# Fitting a minibinder to a deazaflavin-dependent oxidoreductase

A surface that mixes oily and charged side chains poses a difficult chemical problem: a binder has to bury the first kind without stripping the second of water and leaving it unpaired. This site, on a nitroreductase family deazaflavin-dependent oxidoreductase from Nocardiaceae, had that mixture. An N-terminal helix carried methionines, leucines and a phenylalanine among lysines and arginines, and beside it lay glycine-rich loops and short strands.

Target sequence: MPGNSVLNKVMAFGNRTMSRLYAKSNGRIGGKVKGLPVLVLTVRGRKSGAERKAPVAYFDKDGAYVVVGSGGGSKETPQWFQNLAATDRARVLIGEVTRDVSVRIAEGAELKQLWDGLVLPRAAFFADYEKKSGRTIPIAVLTPTI

Starting binder, a helical chain of 84 residues: SKKEEEKIDKAVAYLVALALFSEGKSDKSDEEMLKEGQEYLEKELGIDPKKVKKNLKKAIKLFKKIGDLEEMFEIVAELISFFF

Predicted complex (target, then binder):
């Protein structure tokens, strides 16, 4: 496996490239992956303070956007989720529309309810990611602010 | 694993190709695009360009034939699913 620094650079490059294509096409390119709708998350890097963009699959729930830090089953929680967990605000782009959102990390019963009741029924392959990762997959709830 | 490493090398090469096409460089020759992609691998990513050269050539050829960024994106998205 490449070192952490190289893998982080590859992920950052991929996120940048794919987020730009999404934005330029108003979500026509990259708006859905593996049957799930995708948003572009903008969140501040927890170490650098610089804005980071990443395409992220999401689930609609009661006017909020639920995102899952699986990293495709990686052992480490993805950087975009770690950044999200270090802040209370972010932005999401869905198609042409940008919204400011508040950030809440699901815990305890809420985490279980979202995983079992929203994520797995909609995208059963996330169970494989949990098994592969060997960790509890974190979930964030992104609520548009007024 | 060796099989997992080969998947990563392929994913990186196709991602670099997608970047080249997204930047409007498809009018350049295959050789020019290959050189630019190898520069990305080495300078920006710290990856030995020899390691992924074969896959990068394949990606450039395929993507020129496809000509559609939406389809190119889907190919790359499928290859990097383990990053999501």
């Amino acid at each position: 496996m490449p070192g952490n620094s190289v893998l982080n650079k590859v992920m950052a490059f991929g996120n940048r490239t794919m987020s730009r294509l999404y934005a330029k096409s108003n979500g026509r390119i990259g708006g859905k992956v593996k049957g799930l709708p995708v948003l572009v998350l903008t969140v501040r890097g927890r170490k650098s303070g610089a804005e980071r963009k990443a395409p992220v699959a999401y689930f609609d729930k009661d006017g909020a956007y639920v995102v899952v830090g699986s990293g495709g089953g990686s052992k480490e929680t993805p950087q975009w989720f770690q950044n999200l967990a270090a802040t209370d605000r972010a932005r999401v782009l869905i198609g042409e529309v940008t919204r400011d959102v508040s950030v809440r990390i699901a815990e305890g019963a809420e985490l279980k309810q979202l995983w079992d009741g929203l994520v797995l029924p909609r995208a059963a392959f996330f169970a494989d990611y949990e098994k592969k990762s060997g960790r509890t997959i974190p979930i964030a709830v992104l609520t548009p602010t007024i | 694993s060796k099989k997992e490493e080969e998947k990563i090398d392929k994913a990186v090469a196709y991602l670099v190709a997608l970047a080249l096409f997204s930047e409007g460089k498809s009018d350049k020759s295959d050789e020019e695009m290959l050189k630019e992609g190898q520069e990305y691998l080495e300078k920006e990513l710290g990856i030995d360009p020899k390691k992924v050269k074969k896959n990068l050539k394949k990606a450039i050829k395929l993507f020129k034939k496809i000509g559609d960024l939406e389809e190119m994106f889907e190919i790359v998205a499928e290859l990097i699913s383990f990053f999501f």

All structures and effects on binding below are a model's predictions, and none was measured. Each design was made from the best one so far, called the current lead, and compared with it. Substitutions always refer to the binder.

## Helix 4 and the target's hydrophobic ridge

Carrying Glu70→Ile + Phe73→Met, the binder was predicted to bind less well than the starting design. In helix 4, Phe73 had spanned the target's Met18, Leu21, Ile29 and Gly30, whereas methionine reached only the last two. Ile70 lay against target Ile29 as glutamate had, and binder Ala77 lost target Val33. Thinner packing may have contributed, but neither substitution was tested alone.

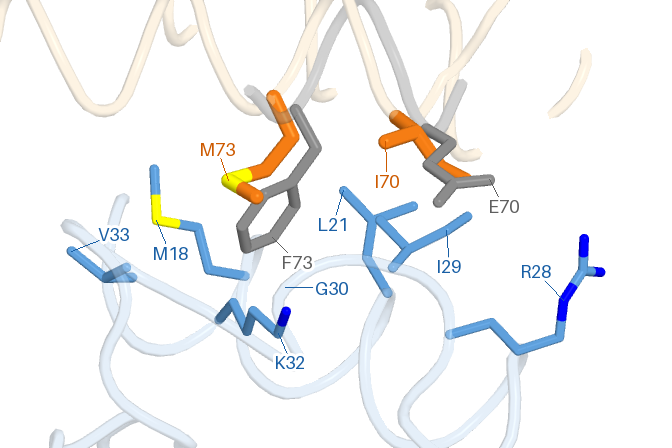
Phe73→Met + Glu70→Ile near target Met18, Leu21, Ile29 and Gly30, with old side chains gray, new ones orange and target residues blue. These views use one predicted model apiece and draw its polar contacts as dashes; some don't hold up in repeat predictions, and the text doesn't count them.

The predicted outcome of Leu18→Ala + Glu70→Ile + Phe82→Tyr was a large loss in binding. Shortening Leu18 in helix 1 removed its contact with target Leu21. Ile70 shifted from target Ile29 to Arg28, and Tyr82, in the C-terminal tail, settled on target Gly72. Several helix 1 contacts also rearranged. Losing a leucine pairing was a plausible cost, although Glu70→Ile had now appeared in both weakened designs.

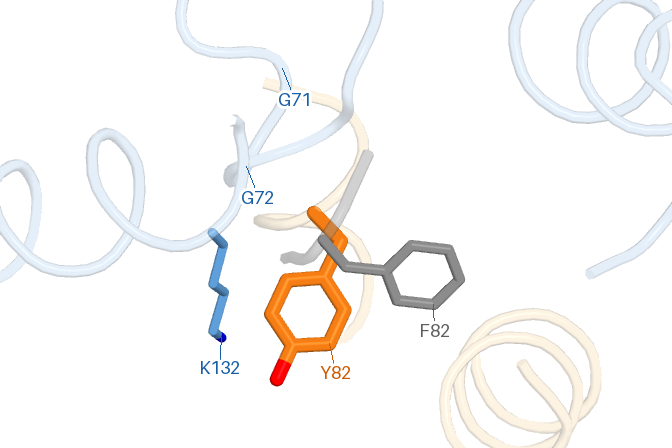
Phe82→Tyr with target Gly71, Gly72 and Lys132.

Consider Asp9→Asn + Tyr40→Lys + Ala77→Met. Predicted affinity stayed about level with the current lead. Binder position 9 had no stable contact either way, and Lys40 leaned on target Phe13 as tyrosine had, presumably through its hydrocarbon stem. Met77 traded target Val33 for Met18. Binder Glu23 gained a salt bridge to target Arg20 while Phe73 lost target Leu21, so gains and losses may have cancelled.

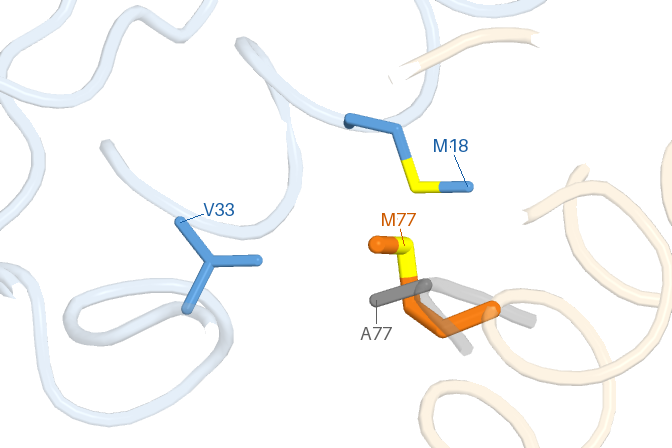
Ala77→Met with target Met18 and Val33.

With Lys7→Arg + Ala77→Gln, modelled binding was essentially unchanged. Neither basic residue at binder position 7 held onto the target, and Gln77 kept alanine's contact with target Val33. Position 77 seemed to have room for a longer side chain, polar or not, without rewarding it.

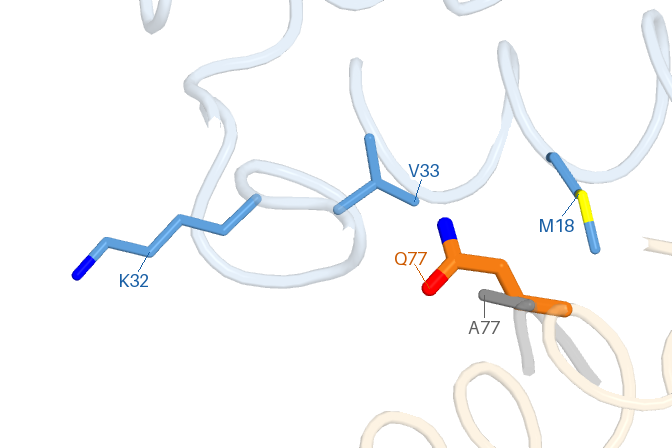
Ala77→Gln with target Met18, Lys32 and Val33.

## Along the target's N-terminal helix

The outcome of Glu4→Arg + Tyr40→Leu + Leu45→Glu was no appreciable change in predicted binding. In helix 2, Leu45 had covered target Lys9, Val10 and Phe13, but glutamate only grazed Lys9. Leu40 stayed on target Phe13, and Arg4 merely brushed the target. Binder Glu44 picked up Phe13 and a salt bridge to target Arg16, perhaps making up for the lost cover.

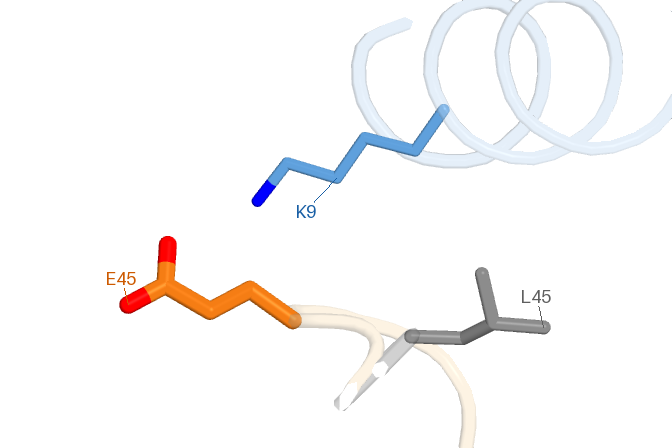
Leu45→Glu beside target Lys9, with the old binder superimposed on the new pose.

Consider Leu15→Tyr + Phe73→Met. Predicted affinity fell sharply, and the model could no longer place the binder reliably. Leu15 had sat against target Phe13 and Gly14. Because glycine has no side chain, a partner can approach its backbone closely, and a tyrosine ring may not have fitted there. This remained an inference, since there were no dependable new contacts to inspect and Phe73→Met had featured in an earlier loss.

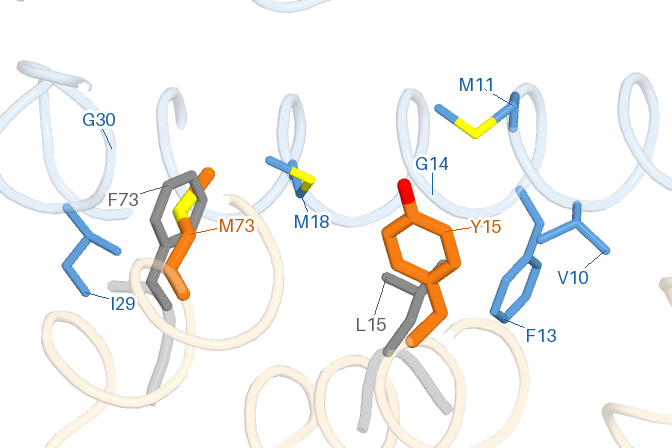
Leu15→Tyr + Phe73→Met with target Phe13, Gly14, Met18 and Ile29.

Carrying Ser22→Gln + Phe73→Tyr + Ser81→Asp, the binder was expected to bind about as well as the current lead. Tyr73 retained all of phenylalanine's partners, suggesting that the added hydroxyl was easily accommodated. Gln22 reached target Arg20 as well as Leu21, and Asp81, like the serine before it, only skimmed the target's glycine loop.

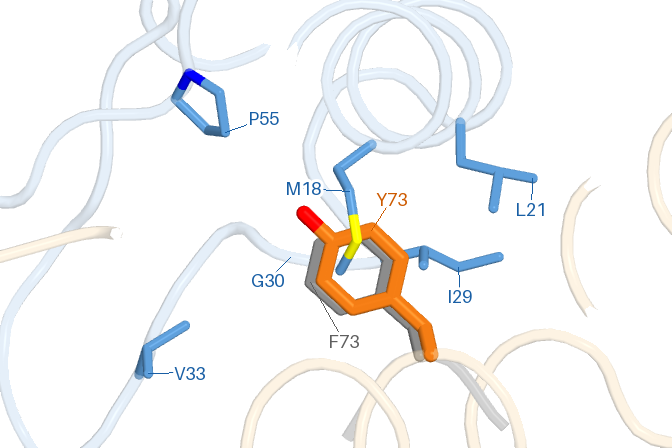
Phe73→Tyr with target Met18, Leu21, Ile29 and Gly30.

The predicted outcome of Ile8→Phe + Ala19→Ser was an improvement in binding, and this design became the current lead. Ile8, early in helix 1, had touched only target Met1. The broader phenylalanine ring lay across target Pro2, Leu7 and Val10, while Ser19 kept alanine's contact with target Phe13. Binder Glu4 took over Met1, and Phe82 gained target Met11 and Gly14. Better burial of nonpolar surface by Phe8 was the likelier explanation, though the substitutions were not separated.

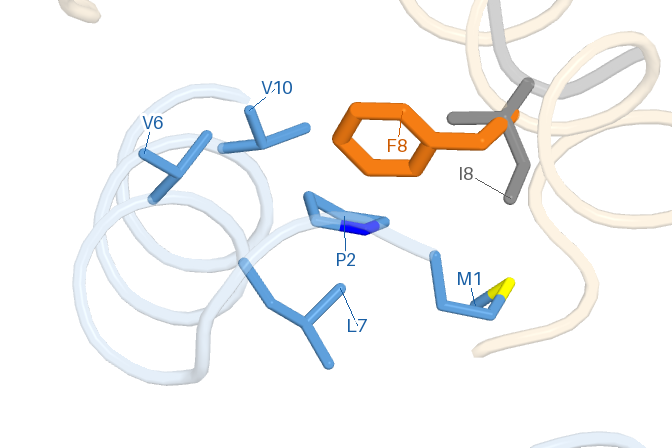
Ile8→Phe with target Met1, Pro2, Leu7 and Val10.

Consider Lys7→Pro + Ser22→Asp. Computed affinity was neither raised nor lowered relative to the new lead. Binder position 7 remained out of contact. Asp22 kept serine's contact with target Leu21 and added salt bridges to Arg20 and Lys24, plus a backbone hydrogen bond to Lys24. Exposed ion pairs often repay little more than the cost of displacing water, and proline may also have strained helix 1.

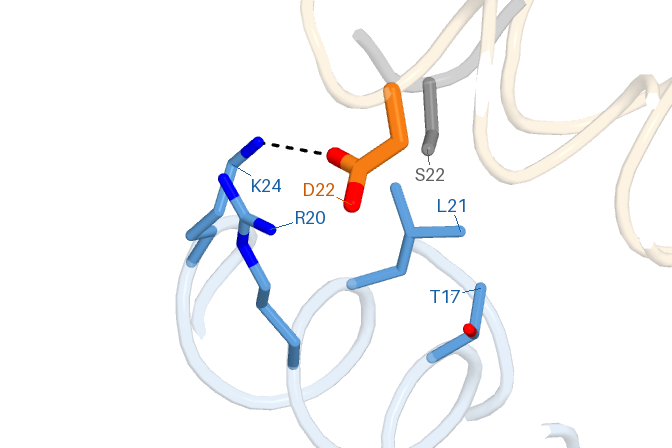
Ser22→Asp with target Arg20, Leu21 and Lys24.

With Glu4→Arg + Val76→Phe, predicted binding again matched the current lead. Arg4 made only glancing contact with target Met1, where glutamate had packed. Phe76 met target Met18 just as valine had, but the binder shifted, and Phe73 lost target Leu21 and Gly30 as contacts formed elsewhere. The extra bulk appeared to redistribute packing without improving it.

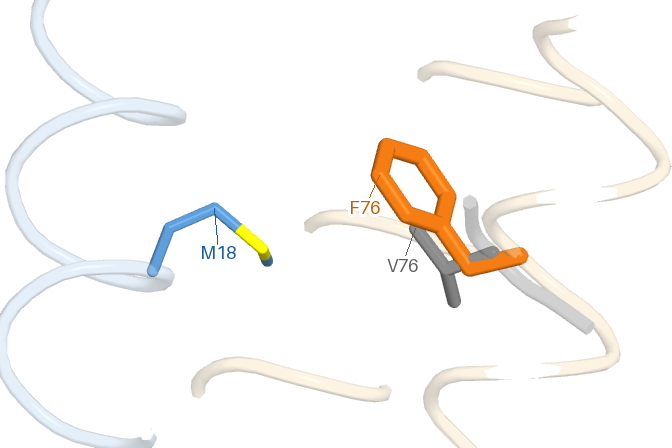
Val76→Phe beside target Met18, with the old binder overlaid on the new pose.

The outcome of Glu23→Asn + Phe73→Ala + Ile80→Arg was no real change in modelled binding. Asn23 gave up the salt bridge to target Arg20, and Ala73 kept only faint traces of the ring's contacts. Arg80, however, packed on target Gly14 and hydrogen-bonded to Asn15, where isoleucine had lacked a steady partner. The pose shifted, and binder Glu4 paired with target Lys132. Phe73 was therefore dispensable in this combination, possibly because these new contacts compensated.

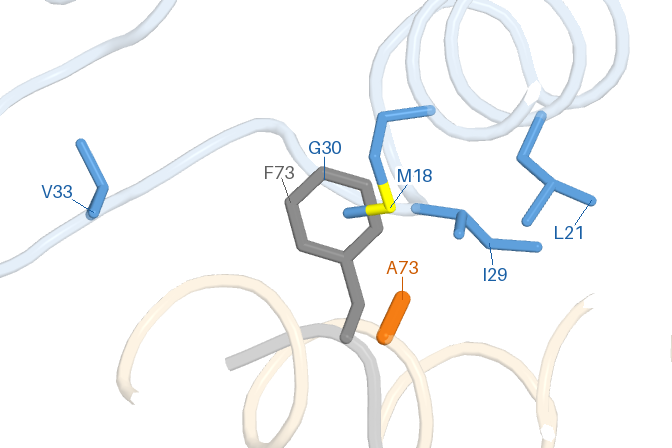
Phe73→Ala with target Met18, Leu21, Ile29 and Gly30.

## The binder's N-terminal end and C-terminal tail

Consider Phe8→Arg + Glu36→Lys + Met72→Gln. Predicted affinity was lowered. Binder positions 36 and 72 had no lasting target contact before or after, whereas Arg8 abandoned the patch formed by target Pro2, Leu7 and Val10. Binder Glu4 and Tyr40 also lost their packing. A charged side chain probably suited that oily patch poorly, although effects on the binder's own fold could not be excluded.

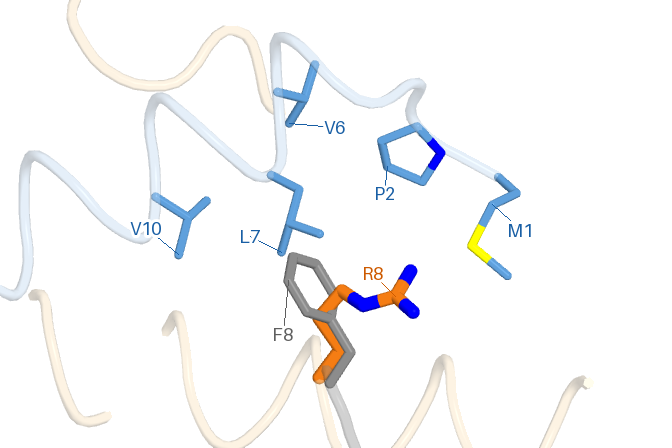
Phe8→Arg with target Pro2, Leu7 and Val10.

Carrying Phe8→Lys + Glu74→Leu + Phe84→Ser, the binder was predicted to be impaired in binding. Lys8, like arginine, found no stable partner, and position 74 still only brushed target Lys32. In the current lead, Phe84 had nestled among target Val33, Lys34, Leu36, Ala57, Phe125, Phe126 and Tyr129. Serine kept backbone hydrogen bonds to target Ser70 and Gly71, but of that pocket it reached only Phe126. Either missing ring, or both, could have accounted for the loss.

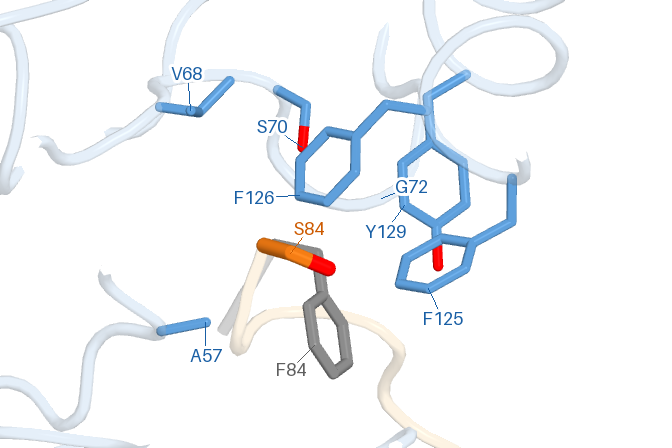
Phe84→Ser with target Ala57, Ser70, Phe125, Phe126 and Tyr129.

The outcome of Ile80→Met + Phe83→Pro was better predicted engagement of the target, making this the current lead. Met80 only lightly touched target Val10 and Met11. Pro83 gave up phenylalanine's contact with target Met18, kept Val33, Pro55 and the backbone hydrogen bond to Ala57, and added packing on Val38, Val56 and Ala57. Binder Phe82 gained target Pro55, while Phe84 lost a backbone bond to Ser70. Proline's compact, rigid ring may have seated the tail against the target's strands, though a contribution from Met80 remained possible.

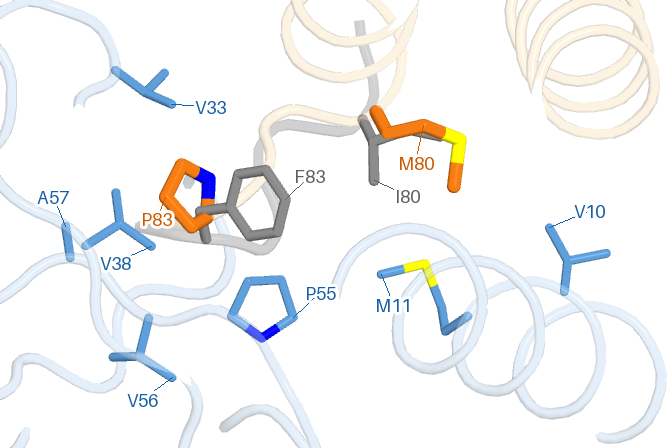
Phe83→Pro + Ile80→Met with target Val10, Met11, Val38, Pro55, Val56 and Ala57.

Consider Ser19→Asn + Leu45→Val + Glu74→Lys. Predicted affinity rose, and the design became the current lead. Asn19 kept serine's contact with target Phe13, packed on Thr17 and hydrogen-bonded to Thr17 and Arg20, as suits an amide that can both donate and accept. Val45 retained only target Lys9, but binder Val16 gained Phe13 and Tyr40 hydrogen-bonded to target Arg16. Position 74 stayed clear of the target. The new polar bonds offered a plausible explanation, without singling out one substitution.

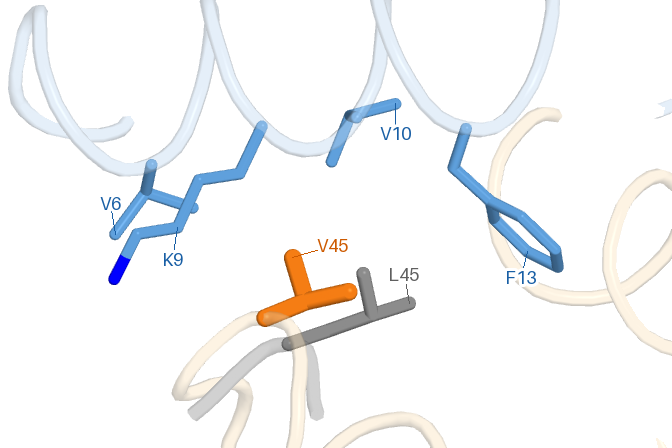
Leu45→Val with target Val6, Lys9, Val10 and Phe13.

With Glu4→Val + Val45→Met + Pro83→Glu, the binder was expected to bind more weakly, and the current lead was kept. Val4 stayed on target Met1, and Met45 recovered target Val10 and Phe13. Glu83, however, lost all of proline's packing and the backbone bond to target Ala57, merely grazing Gly71. Binder Tyr40 also lost its bond to target Arg16. A flexible, charged residue was probably a poor match for the nonpolar strand surface.

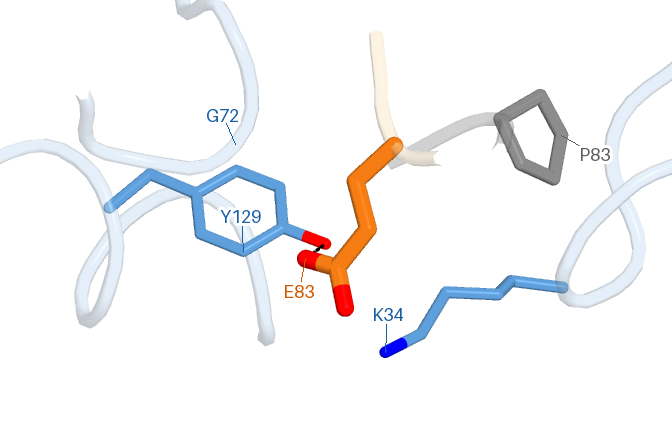
Pro83→Glu with target Lys34, Gly72 and Tyr129, with the old binder superimposed on the new pose.

## The interface as a whole

The best design overall combined Ile8→Phe + Ala19→Asn + Leu45→Val + Glu74→Lys + Ile80→Met + Phe83→Pro. It was predicted to bind far better than the starting binder, with a confidently modelled interface.

Final sequence: SKKEEEKFDKAVAYLVALNLFSEGKSDKSDEEMLKEGQEYLEKEVGIDPKKVKKNLKKAIKLFKKIGDLEEMFKIVAELMSFPF

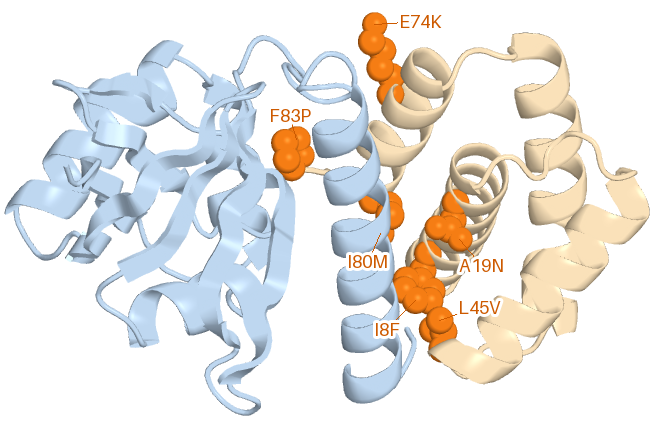
The final complex, with the target pale blue, the binder pale orange and side chains that differ from the start shown as orange spheres.

The predictions favored nonpolar anchors at both ends of the binder, although every position was tested in combination with others. In helix 1, they favored an aromatic ring at position 8 over target Pro2, Leu7 and Val10, leucines at 15 and 18, and asparagine at 19 bonding to target Thr17 and Arg20. In the tail, they favored Phe82 against the target's helix, Pro83 on its strands, and Phe84 in the pocket lined by target Phe125, Phe126 and Tyr129. Phenylalanine or tyrosine at binder position 73 covered the target's Met18 and Ile29 ridge, though alanine was tolerated in one shifted pose.

Binder positions 7, 22, 40, 45 and 77 appeared permissive, and extra salt bridges came with no clear predicted gain. The predictions argued against charge at positions 8 and 83 and against shrinking Phe84. They also cautioned against tyrosine at 15 or 82, alanine at 18, isoleucine at 70 and methionine at 73, each of which appeared only in designs predicted to bind worse.